# A helical minibinder against Moorena FtsE

A tryptophan on one of the target's helices marked the site in this study, with a phenylalanine a turn away and charged side chains nearby. The target was the cell division ATP-binding protein FtsE from Moorena, and the binder was an 84-residue helical protein. All structures were computed, and every outcome was an assessment of the modelled interface rather than a measurement.

Target sequence: MTQKAIIKLQGVTTTYPNNRGLFNVNLEVKSGDFLFITGPSGAGKSTLLKLLYGEQRPTQGKVFVDQFNVGQLRGDRLSFLRRRLGIVFQDYKLIPKRTVSENIAFVLWAQSFTRKEIKRRLTPTLKLVGLQHKANCFPEQLSGGEQQRVSLARAIVSTPPLILADEPTGNLDPDNSWQVLNILRKLNHLGTTVIVTTHDENLVRISNQPVVQLREGRLSCPF

Starting binder: NKASEIIKRAEAQAEISSLLMKVAETGEITLEEVKRLIKAYRELGKEHEKEDYIDRLEDFLKFLKDYSEELVSAVREALEEAKQ

In silico complex, binder last:
Amino acid sequence: MTQKAIIKLQGVTTTYPNNRGLFNVNLEVKSGDFLFITGPSGAGKSTLLKLLYGEQRPTQGKVFVDQFNVGQLRGDRLSFLRRRLGIVFQDYKLIPKRTVSENIAFVLWAQSFTRKEIKRRLTPTLKLVGLQHKANCFPEQLSGGEQQRVSLARAIVSTPPLILADEPTGNLDPDNSWQVLNILRKLNHLGTTVIVTTHDENLVRISNQPVVQLREGRLSCPF
Amino acid sequence: NKASEIIKRAEAQAEISSLLMKVAETGEITLEEVKRLIKAYRELGKEHEKEDYIDRLEDFLKFLKDYSEELVSAVREALEEAKQ
Repeated sequence: MTQKAIIKLQGVTTTYPNNRGLFNVNLEVKSGDFLFITGPSGAGKSTLLKLLYGEQRPTQGKVFVDQFNVGQLRGDRLSFLRRRLGIVFQDYKLIPKRTVSENIAFVLWAQSFTRKEIKRRLTPTLKLVGLQHKANCFPEQLSGGEQQRVSLARAIVSTPPLILADEPTGNLDPDNSWQVLNILRKLNHLGTTVIVTTHDENLVRISNQPVVQLREGRLSCPF
Repeated sequence: NKASEIIKRAEAQAEISSLLMKVAETGEITLEEVKRLIKAYRELGKEHEKEDYIDRLEDFLKFLKDYSEELVSAVREALEEAKQ
């Protein structure tokens, strides 16, 4: 069975004031790929991800994700696309007055999963991220590494076909960074497409995964 | 008409997702929005799966436990009506 592209950027330009943004970016990612996007702060990595989940629209070119022309999506169709994506943020974005279990289950509840399906998914997801013993803790009772693993659990509990991780280890020490990366690699082994933005070159080198570099809004040849 | 039913359920799901994510981000919900969620939950539920609608209302009531009694009462009334 031939791998099919799940992401295509075709001549994508997105400009901001001060001549910043992305400039004529071309990229193809196939279903089941793992890809690092590296580059310095301000290179456009977060902008590239925002194009993929439709928070930003291109000035020129086309962005396709899972057959959708993302730049043309509005309302319910954009919401449908976003529900197919698992998005991991650097700043965790956890609900502070809800427990670990409630933060993770909320994603499924908001997507109207039944109680039975939520129960079926919650325990394995907690085990996958190593937090089964912290299920009743609140975010403020967790270390930064644990909070990031809750954020990862929220992103993956619905089993999305595509995970977009924006600097998922940027606030973590090396050991916690490695734990997060290994969870993402396990998901990729199960068939999930994974894109990780990072400026941690040591992590990229150790992982031995495909990488492309983004510098001043321009994408260089993948290795 | 199966096509019309599929569309209505998709619209109900989109509304539920949008409203609940907004509430999670802002911490606020209005009585109008609570009533919209109840209506969307009713539309999403199947007639032969009345317990699914009841379960969703019970979960929504738990979600609202720290909100005003006006909001809690609106969901509680819908829940009592559904159980009759």

Initially, L20 and A24 in the binder's first helix and F60 and F63 in its third lay against the patch formed by target F106, W109 and A110. Binder D55, E58 and D59 formed salt bridges with target R115. Each trial made substitutions in the incumbent, the best binder up to that point.

## Trial 1: S17Y and L20K

With S17Y and L20K, predicted binding was weaker, and the incumbent stayed. Binder S17 had hydrogen-bonded to the backbone of target A110, while L20 had touched target F106, W109 and A110. The variant could not be placed reliably, so its contacts were unknown. A charge on this nonpolar patch, or a ring in serine's small space, could have been responsible.

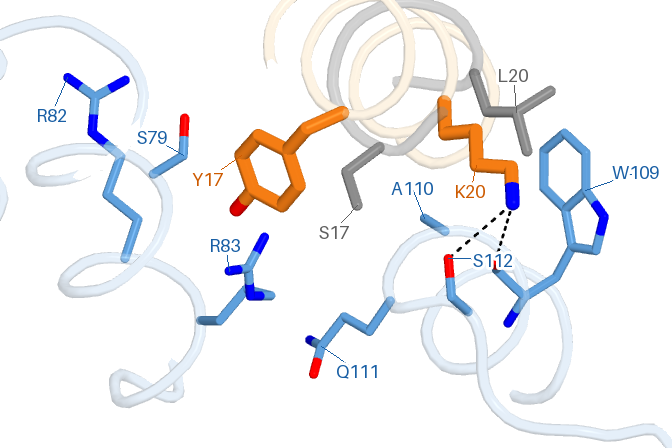
L20K and S17Y near target R83, W109 and A110, with old side chains in gray, new ones in orange and target residues in blue. Here and below, any dashes link polar atoms that lie close in one sampled model; some don't hold up in repeat predictions, and the text doesn't count them.

## Trial 2: S17T, E58R and F60Y

S17T, E58R and F60Y were predicted to weaken binding and were discarded. Again no dependable binding geometry emerged. E58R put a positive charge where glutamate had paired with target R115, making repulsion plausible. Threonine also added a branch beside target A110, and tyrosine a hydroxyl to a ring that had met target W109, so the cause remained uncertain.

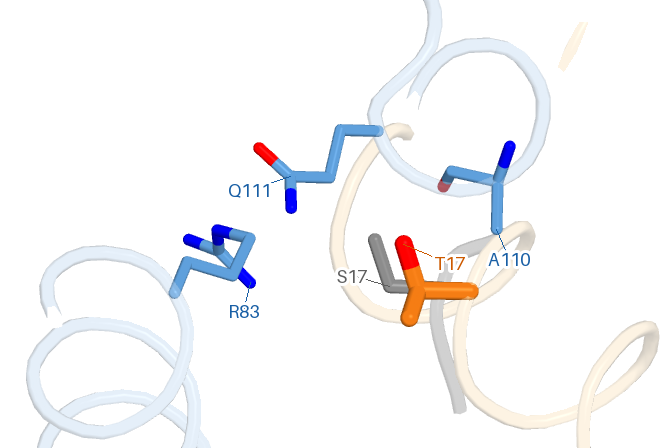
S17T near target R83, A110 and Q111, with the variant laid onto the earlier design's pose.

## Trial 3: A14Q and A24W

Computed binding went up with A14Q and A24W, and this variant became the incumbent. Binder A14 had simply rested against target D76; glutamine added hydrogen bonds to that residue's backbone and to target R83. At position 24, alanine had reached only target F106, whereas tryptophan extended to I95 and R154. The broader coverage and new hydrogen bonds apparently outweighed the loss of binder Q13's contacts and the approach of binder K65 to the similarly charged target R98.

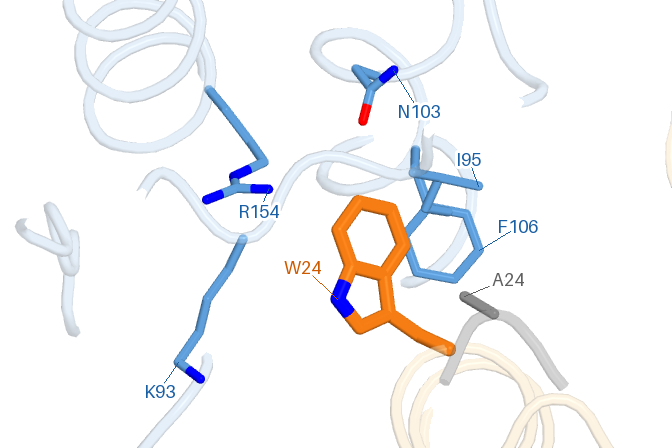
A24W among target K93, I95, N103, F106 and R154.

## Trial 4: S18R, L20I and F60Q

The combination of S18R, L20I and F60Q made predicted binding far weaker and was dropped. Binder S18 had hydrogen-bonded to target D76, and L20 and F60 had both met target W109. With the variant's position unresolved, any explanation was tentative: polar glutamine may have covered the tryptophan poorly, and isoleucine or arginine may have fitted badly.

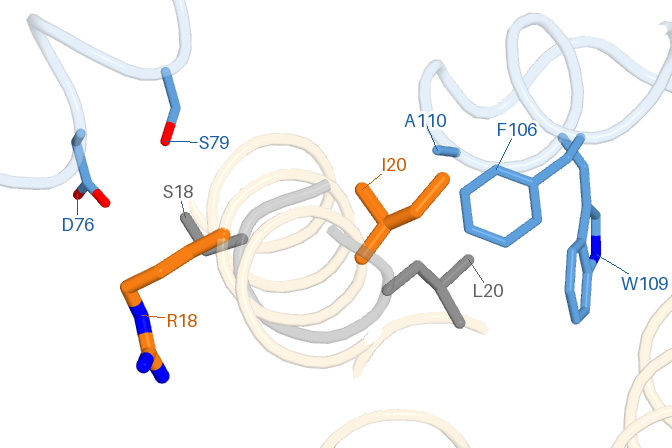
L20I and S18R near target D76, F106, W109 and A110, with the variant laid onto the earlier design's pose.

## Trial 5: S18N, M21E and F60L

S18N, M21E and F60L gave stronger predicted binding and were carried forward. Binder M21 had only grazed target F106 and A110, but glutamate formed a salt bridge with target R83. N18 retained the hydrogen bond to target D76, and L60 still lay against target W109. Binder S17 also regained its hydrogen bond to target A110, and K65 no longer crowded target R98. The salt bridge was a likely contributor, though it was not tested alone.

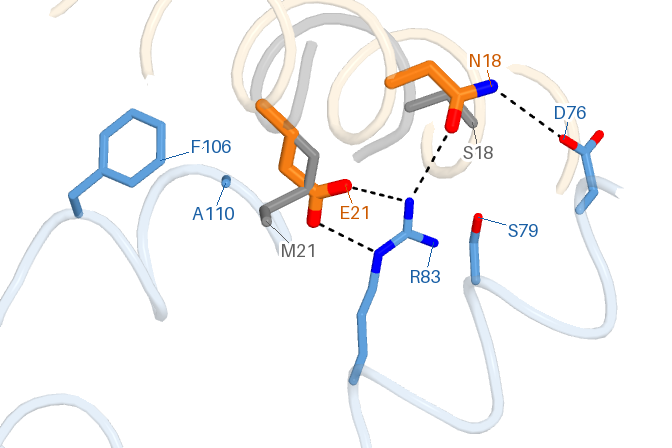
M21E and S18N beside target D76, R83, F106 and A110.

## Trial 6: S17A and D55E

S17A and D55E were predicted to strengthen binding, giving a new incumbent. Alanine kept contact with target R83 but gave up serine's hydrogen bond to A110. E55 touched target R115 without the salt bridge that aspartate had made. These losses did not explain the gain, although both new residues generally favor helices more than those they replaced.

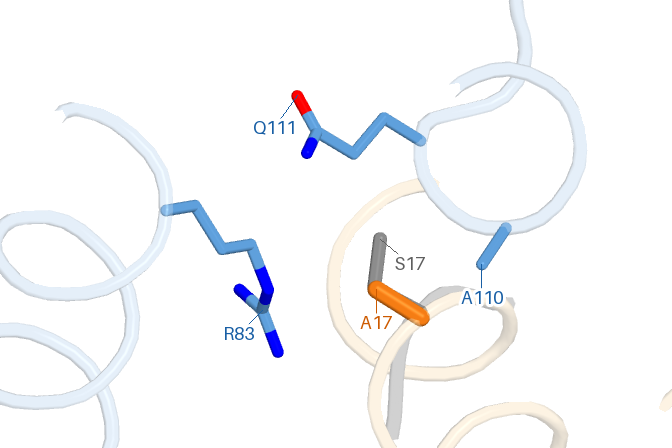
S17A near target R83, A110 and Q111.

## Trial 7: V23A, K65R and V72Q

After V23A, K65R and V72Q, computed binding rose, and all three were kept. Binder K65 had made no persistent contact, whereas arginine formed a salt bridge with target E102 and lay against target R98 despite their shared charge. Binder D66 now paired with R98, perhaps offsetting that repulsion. Binder W24 gained contact with R98 and lost target R154, while F63 stopped packing against R98. Positions 23 and 72 stayed off the interface, suggesting, without proving, that R65 mattered most.

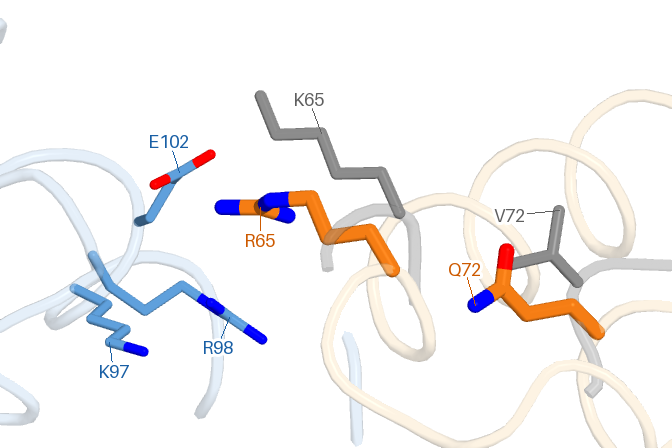
K65R and V72Q, with target K97, R98 and E102 drawn.

## Trial 8: H48R and E80A

H48R and E80A left predicted binding essentially unchanged and were not adopted. Neither original residue had engaged the target. The new arginine merely brushed target T114, and the alanine made no lasting contact.

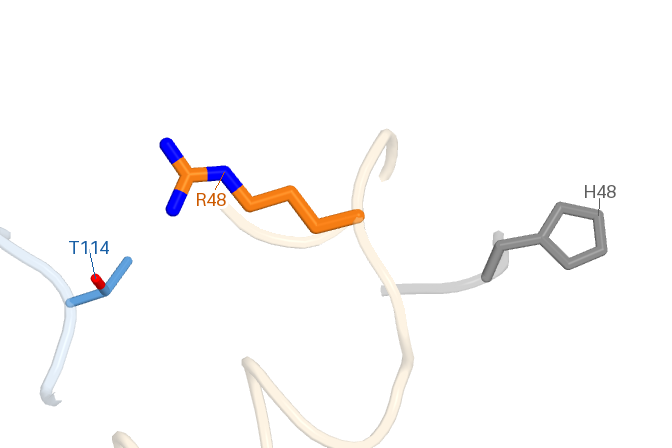
H48R near target T114, with the old binder laid onto the new pose.

## Trial 9: H48R, S68P and K83R

Computed binding held about level with H48R, S68P and K83R, so the incumbent remained. None of these binder positions made sustained contact before or after, consistent with the lack of effect.

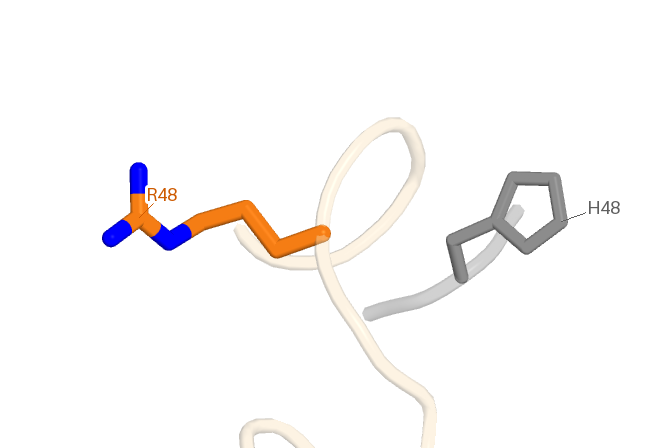
H48R, with the old binder laid onto the new pose and no target residue close enough to draw.

## Trial 10: E5R and K62N

E5R and K62N made little difference to predicted binding and were set aside. Binder position 5 remained away from the target. N62 only skimmed target E102, with which lysine had formed a salt bridge. That bridge seemed dispensable, possibly because binder R65 also paired with E102.

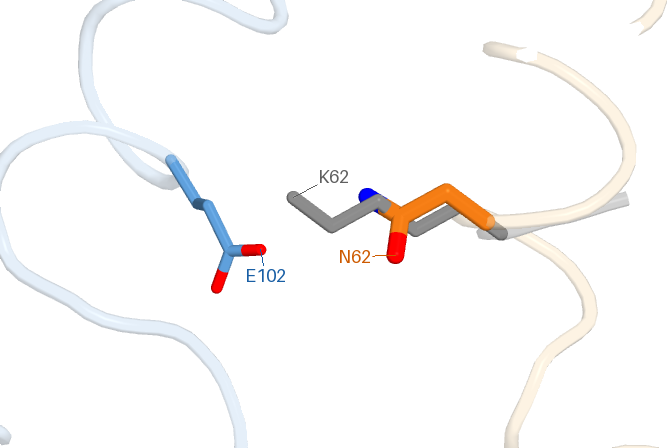
K62N beside target E102.

## Trial 11: R42A and L64V

Computed binding went down with R42A and L64V, and the incumbent stood. Neither position touched the target steadily in either design, yet binder F63 lost contact with target F106, and R65 no longer rested against target R98. Position 64 lay between those binder residues, so shortening it may have disturbed their support, although R42A could also have contributed.

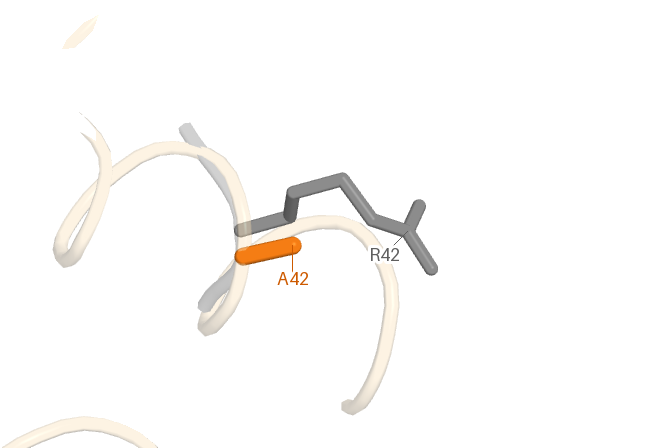
R42A, with no target residue close enough to draw.

## Trial 12: H48R and K62N

Pairing H48R with K62N left predicted binding much the same, and neither was retained. As before, the arginine made glancing contact with target T114, and the asparagine gave up the salt bridge to target E102 at no evident cost.

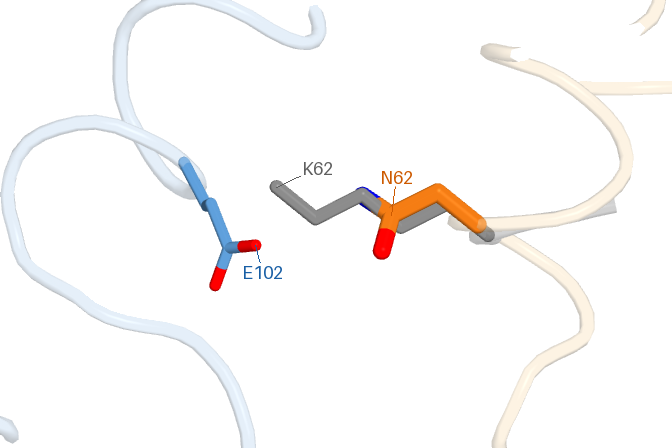
K62N next to target E102.

## Trial 13: Q14V and D66L

With Q14V and D66L, computed binding scarcely moved, and the incumbent was kept. Valine had less contact with target D76 than glutamine had. Leucine exchanged the salt bridge to target R98 for packing against target K97, and binder F63 replaced R65 against R98. Gains and losses may have balanced.

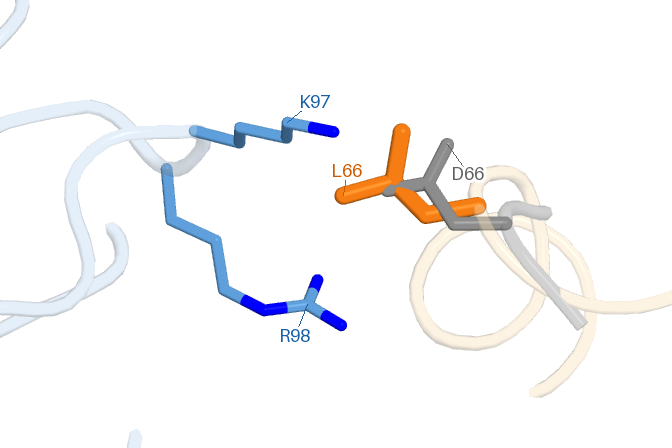
D66L near target K97 and R98.

## Trial 14: E21Q and W24R

E21Q and W24R were predicted to weaken binding and were rejected. Neutral glutamine lost the salt bridge to target R83 and only grazed F106. Arginine retained tryptophan's contacts with target I95 and F106, but lost R98 and N103 and brought its positive charge near R154. Both changes plausibly suited this arginine-rich surface less well.

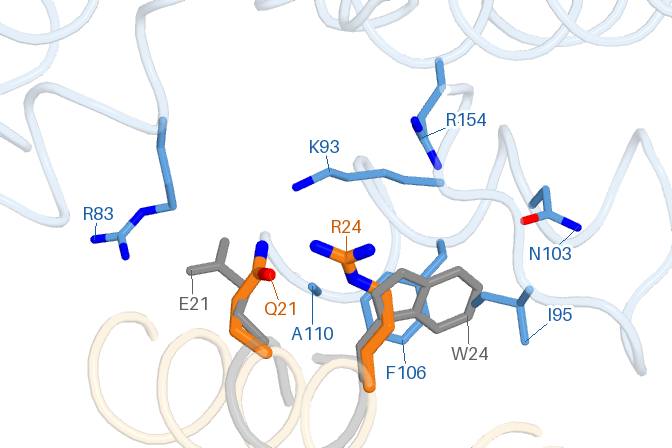
W24R and E21Q among target R83, I95, N103, F106 and R154.

## Trial 15: E21L, E55P and L60I

Predicted binding was much weaker with E21L, E55P and L60I, so the incumbent remained. L21 met target F106 but forfeited the salt bridge to R83. P55 still touched target R115, though proline may have strained the helix, and I60 made only slight contact with target W109. Binder N18 also lost a hydrogen bond to target R83, and F63 lost contact with target F106. The blame could not be apportioned.

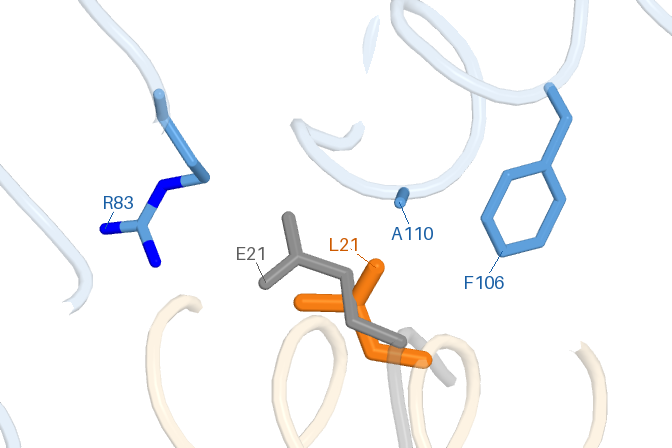
E21L near target R83, F106 and A110.

## The resulting design

The best design came from trial 7 and carried A14Q, S17A, S18N, M21E, V23A, A24W, D55E, F60L, K65R and V72Q. Its interface was modelled with confidence, and its predicted binding was far stronger than the starting binder's.

Final binder: NKASEIIKRAEAQQEIANLLEKAWETGEITLEEVKRLIKAYRELGKEHEKEDYIERLEDLLKFLRDYSEELQSAVREALEEAKQ

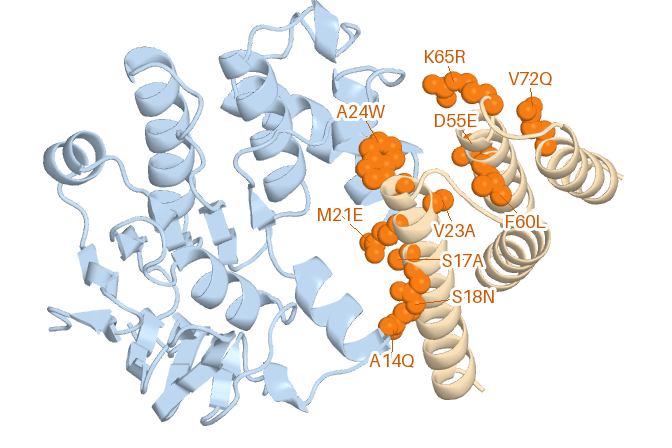
The final complex, with the target in pale blue, the binder in pale orange and side chains that differ from the start as orange spheres.

## What the predictions favored

The predictions favored nonpolar cover for target F106, W109 and A110, supplied by binder L20, L60 and F63, with a large aromatic at 24 extending to target I95. A small residue suited binder position 17, where alanine made a backbone hydrogen bond with target A110 in the final model.

Around this center, they favored complementary polar groups: binder E21 against target R83, N18 between target D76 and R83, E58 and D59 against target R115, and R65 against target E102. The salt bridges from binder 62 and 66 appeared replaceable.

Because substitutions were tested in groups, the cautions remained inferences. The predictions argued against positive charge at binder 20, 24 or 58, loss of the acid at 21, polar or β-branched residues at 60, proline at 55, and trimming residues such as L64 that may support the interface from behind.